The starting design is a nanobody directed at an HPt domain-containing protein from Rhodocyclales, and the modelling finds no convincing way to seat it on that target. All structures and binding outcomes here are computational estimates, and none has been measured.

Target sequence: MLDQPMLWWQAVGLFVEHFADWELAWRESAGDHAQEQKKVHALRSAAANVGATALVEAAAALEDQLLKCQAGQATSVQESLRQDLRASFRQTWLSAEEALKVSKPDPEGRV

Starting nanobody: DVQLVESGGGLVQPGGSLRLSCAASESIFRSNGMAWYRQGPGEQRELVAVIFEDGVTLYADSVKGRFTISRDNAKNMVYLLMSNLRPEDTAVYYCNRKRPGPWGQGTQVTVSS

Structure prediction before any mutation:
């Protein structure tokens, strides 16, 4: 867990870079609960690193259902959990992009 | 070959409207989202609007309710309809993927009374 503001900025940068295509990869895992669970778990971990609590909660809810399906304790995943995760990821992505404005290349004096 | 061509900017009075267009190469357009960005005088480039491949749109708070992003998948075009324009909307506007690659030249929008 990142407690320091400077390390938090670095984690946000890595999140934006490494998870830019996560939604596409996640969609491609449809129909395989084990593969989907791995994608969702990776996002849950990355969201925790940047302190995105709402995204962690949405990912955890979906991951829990996927694990229940794999264990035979549920027959399917509620689609609302996927819709909630998708919306939460997109909002987190937008917020992360806005937070990184200060890291843009050279706002000063290069032509 | 990666190219982005923005057009449709110009000089407009406050309260006016403009429609920006972006022609993108097929490889750029097939990404997981297209976006408009802008850079005002002395400012950093900022995200303005995003449209995902499923048609869902998100907007920065500063333009929400005034701007509309849209896409034409058959023509590999992205649009930004800007309404009720304000002087603070003055900027060079750029389109790109949601995860930006190389930038085009942009199109200047100037809102001045």
């Amino acid at each position: 867990m990142l407690d320091q503001p400077m390390l938090w900025w670095q984690a946000v940068g890595l999140f934006v870079e490494h998870f830019a295509d996560w939604e596409l990869a996640w969609r491609e895992s449809a129909g395989d609960h084990a593969q989907e669970q791995k994608k969702v778990h990776a996002l849950r971990s990355a969201a925790a690193n940047v302190g995105a609590t709402a995204l962690v909660e949405a990912a955890a809810a979906l991951e829990d259902q996927l694990l229940k399906c794999q264990a035979g304790q549920a027959t399917s995943v509620q689609e609302s959990l996927r819709q909630d995760l998708r919306a939460s990821f997109r909002q987190t992505w937008l917020s992360a992009e806005e937070a990184l404005k200060v890291s843009k290349p050279d706002p000063e004096g290069r032509v | 070959d990666v190219q982005l061509v923005e057009s449709g900017g110009g000089l407009v009075q406050p309260g006016g409207s403009l429609r920006l267009s972006c022609a993108a190469s097929e490889s750029i357009f097939r990404s997981n989202g297209m976006a408009w960005y802008r850079q005002g005088p002395g400012e950093q480039r900022e995200l303005v609007a995003v449209i995902f491949e499923d048609g869902v749109t998100l907007y920065a708070d500063s333009v929400k309710g005034r701007f509309t992003i849209s896409r034409d998948n058959a023509k590999n075009m992205v649009y930004l309809l800007m309404s009720n324009l304000r002087p603070e909307d003055t900027a060079v506007y750029y389109c790109n993927r949601k995860r930006p690659g190389p930038w085009g030249q942009g199109t200047q929008v100037t809102v001045s009374s």

Residues are numbered sequentially along each chain, without an antibody numbering scheme. Each trial modifies the current lead, the best design so far, and is compared with it.

## Trial 1: K98Y and R99W

Here's the deal with the K98Y and R99W variant: it is predicted to bind worse than the start. Two positive side chains in the binder's CDR3 loop become aromatic. Neither design has a reliable placement, so contacts cannot explain the loss, and the starting design remains the current lead.

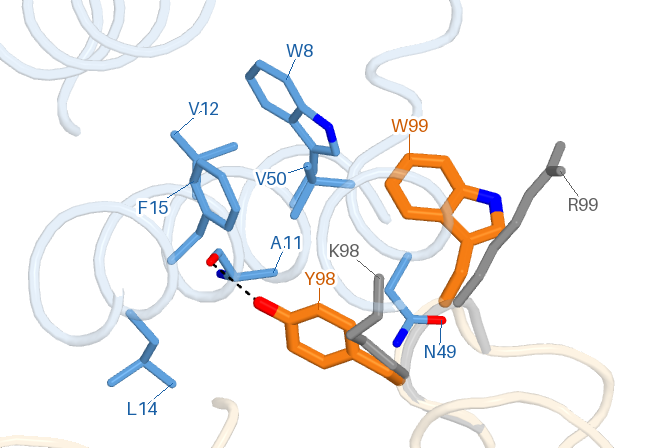
K98Y and R99W, with the old binder laid onto the new pose, showing old side chains in gray, new ones in orange and target residues, including Trp8, Leu14 and Phe15, in blue. Each close-up shows one of several predicted models, with close polar atoms joined by dashes; the text follows the consensus of the predictions, so the two can differ.

## Trial 2: F52A and D54T

Together, F52A and D54T are expected to weaken binding. They remove an aromatic ring and a negative charge from the binder's CDR2. There is still no trustworthy interface to inspect, and the effects of the two substitutions cannot be separated. Both are dropped.

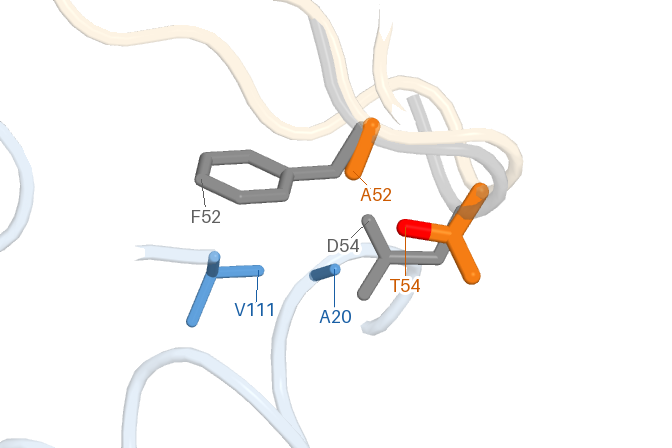
F52A and D54T with target Ala20 and Val111, the old binder laid onto the new pose.

## Trial 3: E53W and Y59H

With E53W and Y59H, both in CDR2, the binder's predicted affinity rises. It now settles on a largely helical surface, where its Trp53 hydrogen-bonds to target Glu23 and rests against target Arg27. Binder His59 only grazes target Leu94.

Tryptophan plausibly suits this spot because its ring NH can donate a hydrogen bond while its flat face lies against arginine. The original glutamate might instead have been repelled by target Glu23. Still, neither substitution is tested alone, and they enter the current lead as a pair.

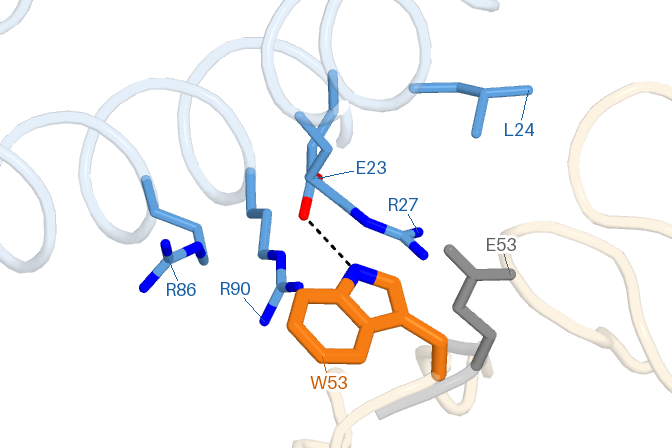
E53W with target Glu23, Leu24, Arg27, Arg86 and Arg90.

## Trial 4: P100N

P100N yields a binder that is modelled to grip the target more firmly than the current lead. In CDR3, binder Pro100 has no consistent contact, and its replacement merely brushes target Glu17.

More happens elsewhere. Binder Asn32 gains a hydrogen bond to target Glu23, and binder Tyr37 now bonds to and packs against target Glu97. Binder Lys98 loses contacts with target Ala20 and Trp93, and binder Arg99 also leaves that alanine. Proline restricts the backbone, so removing it may let the loop settle differently. P100N is kept.

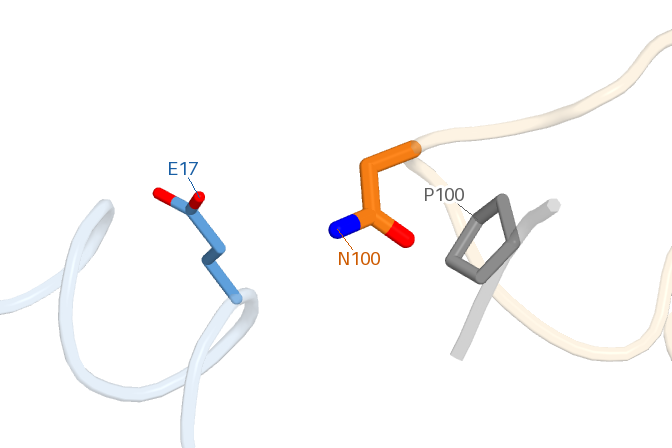
P100N with target Glu17, the old binder laid onto the new pose.

## Trial 5: D54E

After D54E, the computed interface is plausibly much less stable. In CDR2, binder Asp54 forms a salt bridge with target Arg90, and Glu54 preserves it. However, the binder loses the hydrogen bond from its Trp53 to target Glu23, the salt bridge from its Lys98 to target Asp21, and the packing of its Tyr37 against target Glu97. Its Lys98 does regain contact with target Ala20 and Trp93.

Glutamate is one carbon longer, so keeping the bridge may push the rest of the binder out of register. Asp54 stays.

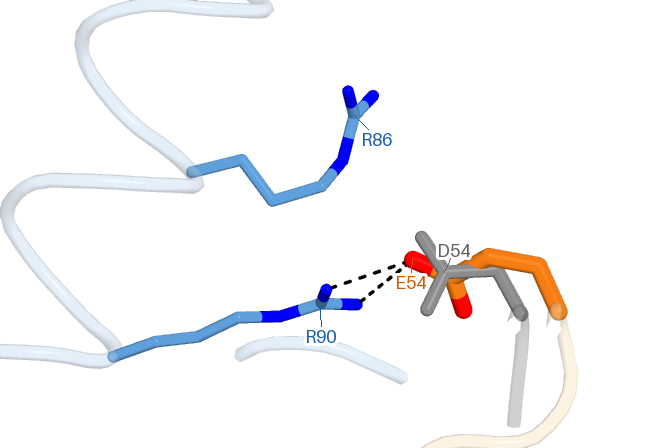
D54E with target Arg86 and Arg90.

## Trial 6: F52H

As I read the prediction, F52H is a large loss for binding. Binder Phe52 in CDR2 lies against target Arg90, whereas the histidine variant cannot be placed reliably. A smaller, more polar ring probably makes a poorer platform for the arginine. The current lead keeps Phe52.

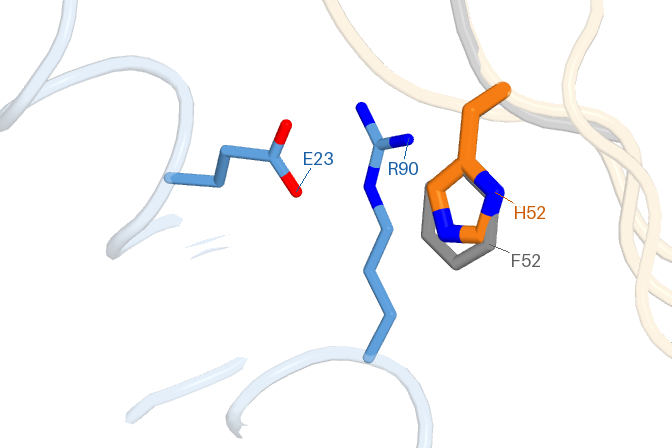
F52H with target Glu23 and Arg90.

## Trial 7: D54Y

The story with D54Y is that it is predicted to bind far worse. Tyrosine cannot replace the salt bridge between binder Asp54 and target Arg90, and no dependable pose remains. Both lost charge and added bulk may contribute, and the variant is set aside.

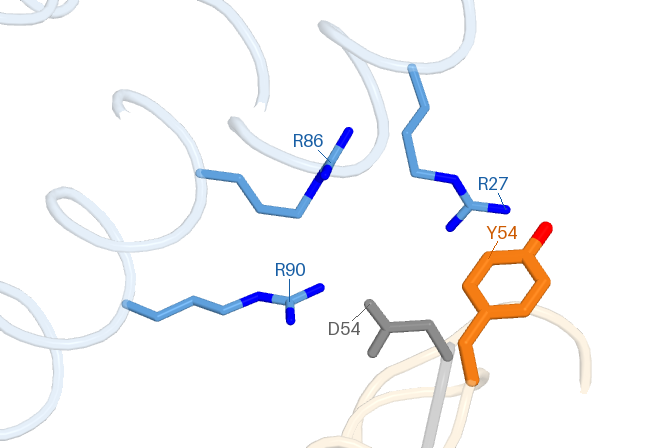
D54Y laid onto the earlier design's pose, with target Arg27, Arg86 and Arg90.

## Trial 8: W53D

W53D is expected to weaken binding. Binder Asp53 makes a salt bridge with target Arg27, replacing tryptophan's packing on that residue and its hydrogen bond to target Glu23. The charge pair apparently does not repay the loss of the broad ring, perhaps partly because it puts an acid near that glutamate. Trp53 is retained.

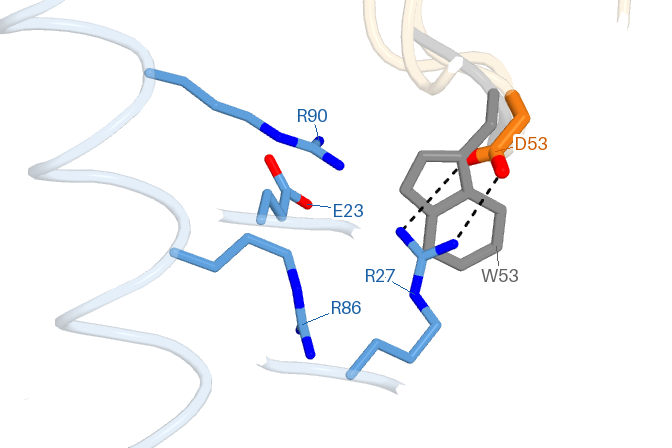
W53D with target Glu23, Arg27, Arg86 and Arg90.

## Trial 9: L58R

When the binder is modified by L58R, its computed affinity falls sharply. Its Leu58, in CDR2, nestles against target Arg90 and Leu94, while the variant has no settled position. Arginine would bring a positive charge beside another arginine and a hydrophobic side chain, a likely mismatch with both. Leu58 stays.

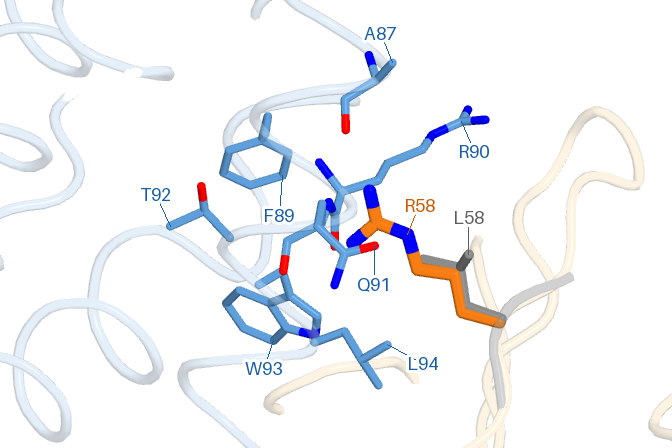
L58R laid onto the earlier design's pose, with target residues including Arg90, Trp93 and Leu94.

## Trial 10: D54F

D54F gives a binder predicted to hold the target far less firmly than the current lead. The charge that pairs with target Arg90 is gone again, along with any credible placement. Taken with the glutamate and tyrosine results, this suggests that binder position 54 needs a side chain both short and acidic. The substitution is discarded.

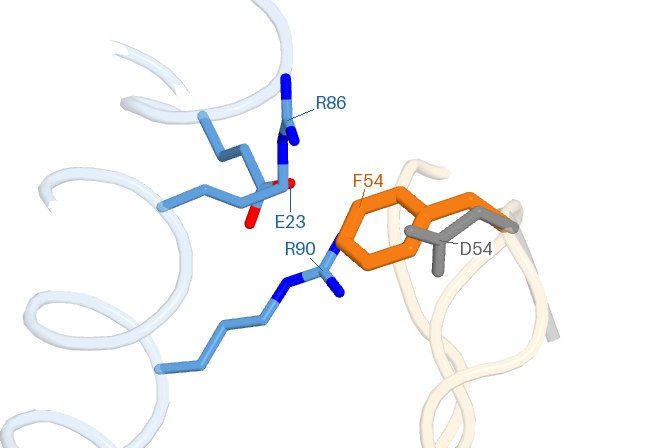
D54F laid onto the earlier design's pose, with target Glu23, Arg86 and Arg90.

## Trial 11: R99I

The modelled interface after R99I is plausibly far more stable. In CDR3, binder Arg99 forms a salt bridge with target Glu97 and leans on target Leu100. Ile99 instead hydrogen-bonds through its backbone to that glutamate and packs against target Glu97, Leu100 and Lys101. A compact hydrophobic side chain seems to suit the leucine and the carbon stems of its charged neighbours.

The pose also shifts. Binder Arg30 gains packing on target Leu24 and a salt bridge with target Glu28. Binder Asn32 picks up a hydrogen bond to the backbone of target Phe19 and loses one to target Glu23. Binder Leu47 and Leu58 stop packing on target Glu97 and Arg90, respectively. The benefit may therefore be spread across the interface. R99I joins the current lead.

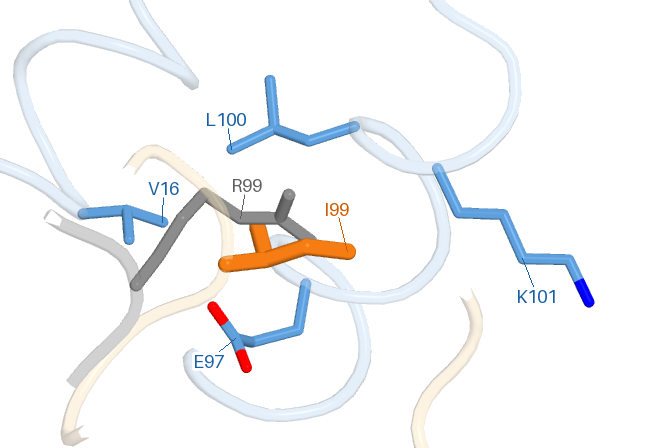
R99I with target Val16, Glu97, Leu100 and Lys101.

## Trial 12: N100F

The way I see it, N100F is a heavy loss for predicted binding. In the current lead, binder Asn100 hydrogen-bonds to the backbone of target Gly13. A phenylalanine side chain cannot make that bond and may be too bulky so close to the helix. The variant finds no convincing pose and is dropped.

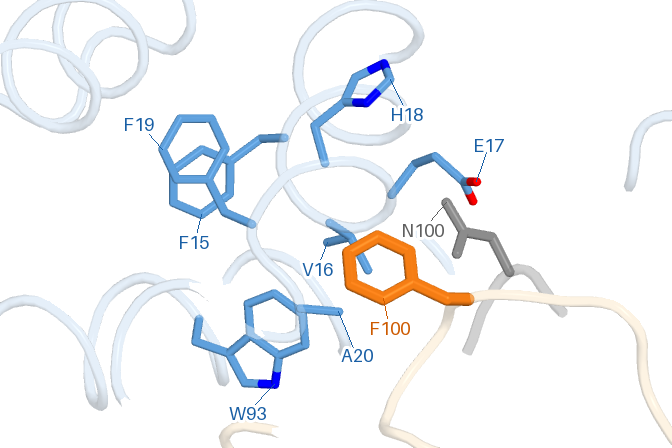
N100F laid onto the earlier design's pose, with target residues including Val16, Glu17 and Trp93.

## Trial 13: N32Y

As for the N32Y variant, it is computed to bind far worse. Binder Asn32 in CDR1 hydrogen-bonds to the target backbone at Phe19, Ala20, Trp22 and Glu23, and is tucked against target Ala20, Asp21, Glu23 and Phe89. With tyrosine, the placement becomes uncertain. A small amide can both donate and accept hydrogen bonds in a tight space, which a large ring probably cannot reproduce. Asn32 remains.

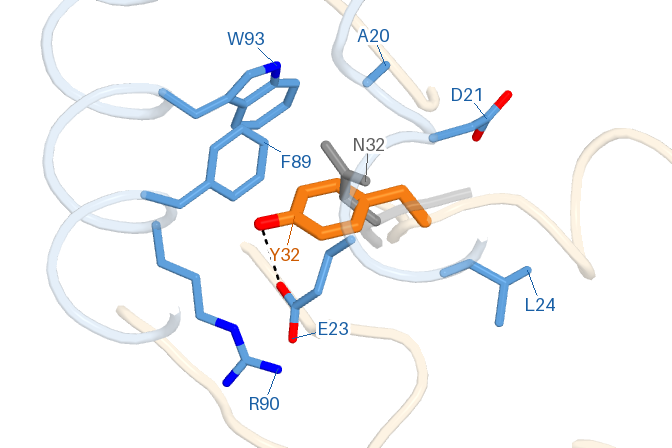
N32Y with target residues including Ala20, Asp21, Glu23 and Phe89.

## Trial 14: R30E and V56L

R30E with V56L is expected to weaken binding greatly. Binder Arg30 in CDR1 lies on target Leu24 and pairs with target Glu28, while binder Val56 in CDR2 scarcely reaches target Arg90. The variant has no reliable pose. Reversing the charge opposite a glutamate is the natural suspect, but the larger leucine could also contribute. Neither is carried forward.

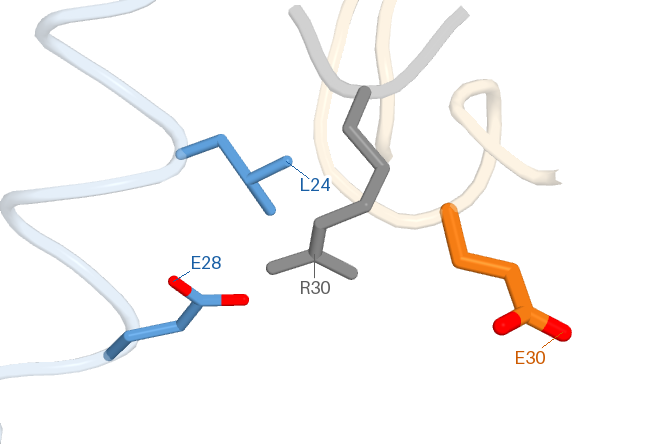
R30E laid onto the earlier design's pose, with target Leu24 and Glu28.

## Trial 15: R97K

With R97K, the binder's predicted affinity holds about steady. Both side chains at this CDR3 position rest on target Ala20, and lysine adds a salt bridge to target Asp21. The extra contact brings no clear benefit, possibly because pairing charges costs them favorable interactions with water. The current lead keeps Arg97.

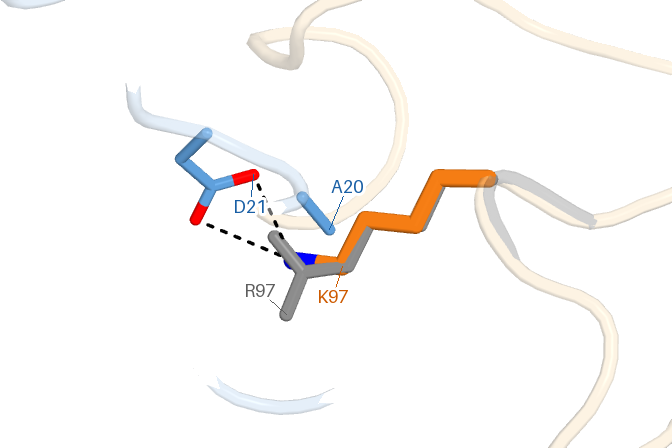
R97K with target Ala20 and Asp21.

## Trial 16: N100D

N100D yields a binder modelled to grip far less firmly than the current lead. Binder Asp100 loses asparagine's hydrogen bond to the target backbone and only skims target Gly13, Val16 and Glu17. The salt bridge from binder Lys98 to target Glu17 also disappears. Aspartate is similar in size, but lacks the amide donor and may repel that glutamate. Since phenylalanine also lacks a donor, the hydrogen bond probably matters. Asn100 stays.

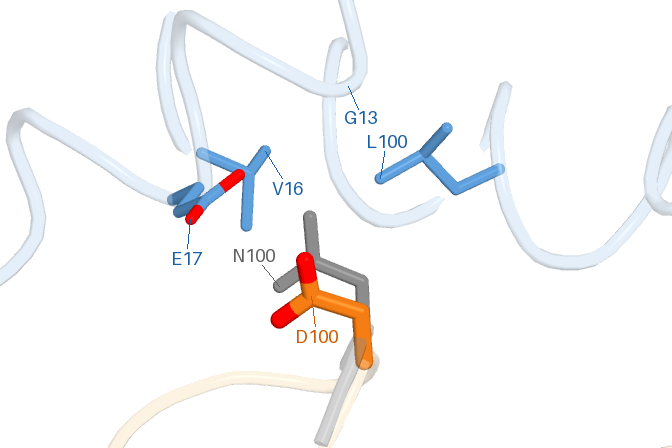
N100D with target Gly13, Val16, Glu17 and Leu100.

## The resulting design

The best design is the one from trial 11, carrying E53W, Y59H, R99I and P100N. It is predicted to bind far better than the start, with a confidently modelled interface.

Final sequence: DVQLVESGGGLVQPGGSLRLSCAASESIFRSNGMAWYRQGPGEQRELVAVIFWDGVTLHADSVKGRFTISRDNAKNMVYLLMSNLRPEDTAVYYCNRKINGPWGQGTQVTVSS

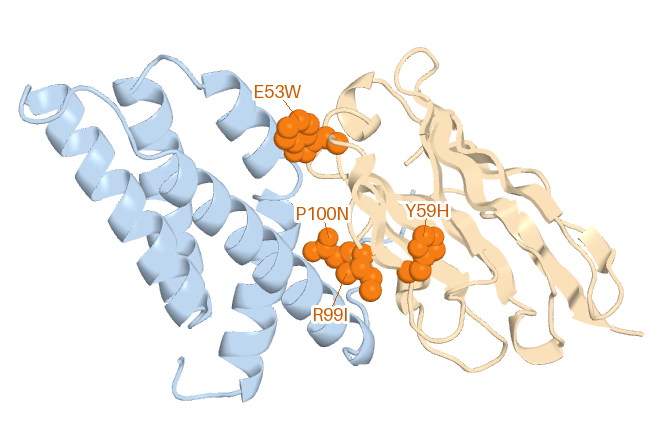
The whole final complex, with the target in pale blue, the binder in pale orange and side chains that differ from the start as orange spheres.

## What this target wants

In the binder's CDR1, the predictions favor a small amide at 32 against the target backbone and, less certainly, a positive side chain at 30 facing target Glu28. In CDR2, they favor phenylalanine at 52 and a short acid at 54 around target Arg90, tryptophan at 53 against target Glu23, Leu24 and Arg27, and a hydrophobic residue at 58 beside target Leu94.

In CDR3, they favor a compact hydrophobic side chain at 99 and a small, neutral hydrogen-bond donor at 100, while 97 accepts arginine or lysine. Binder Lys98 engages target Val16, Glu17 and Trp93. In the framework, binder Tyr37 bonds to target Glu97, and binder Gln44 to the backbone of target Lys101 and Val102. These three binder positions are never varied alone.

The predictions argue against aromatic bulk at binder positions 32, 54 and 100, histidine at 52, arginine at 58, and aspartate at 53 or 100. Even lengthening the acid at 54 is disfavored, so a salt bridge is best judged by how well the surrounding interface fits with it.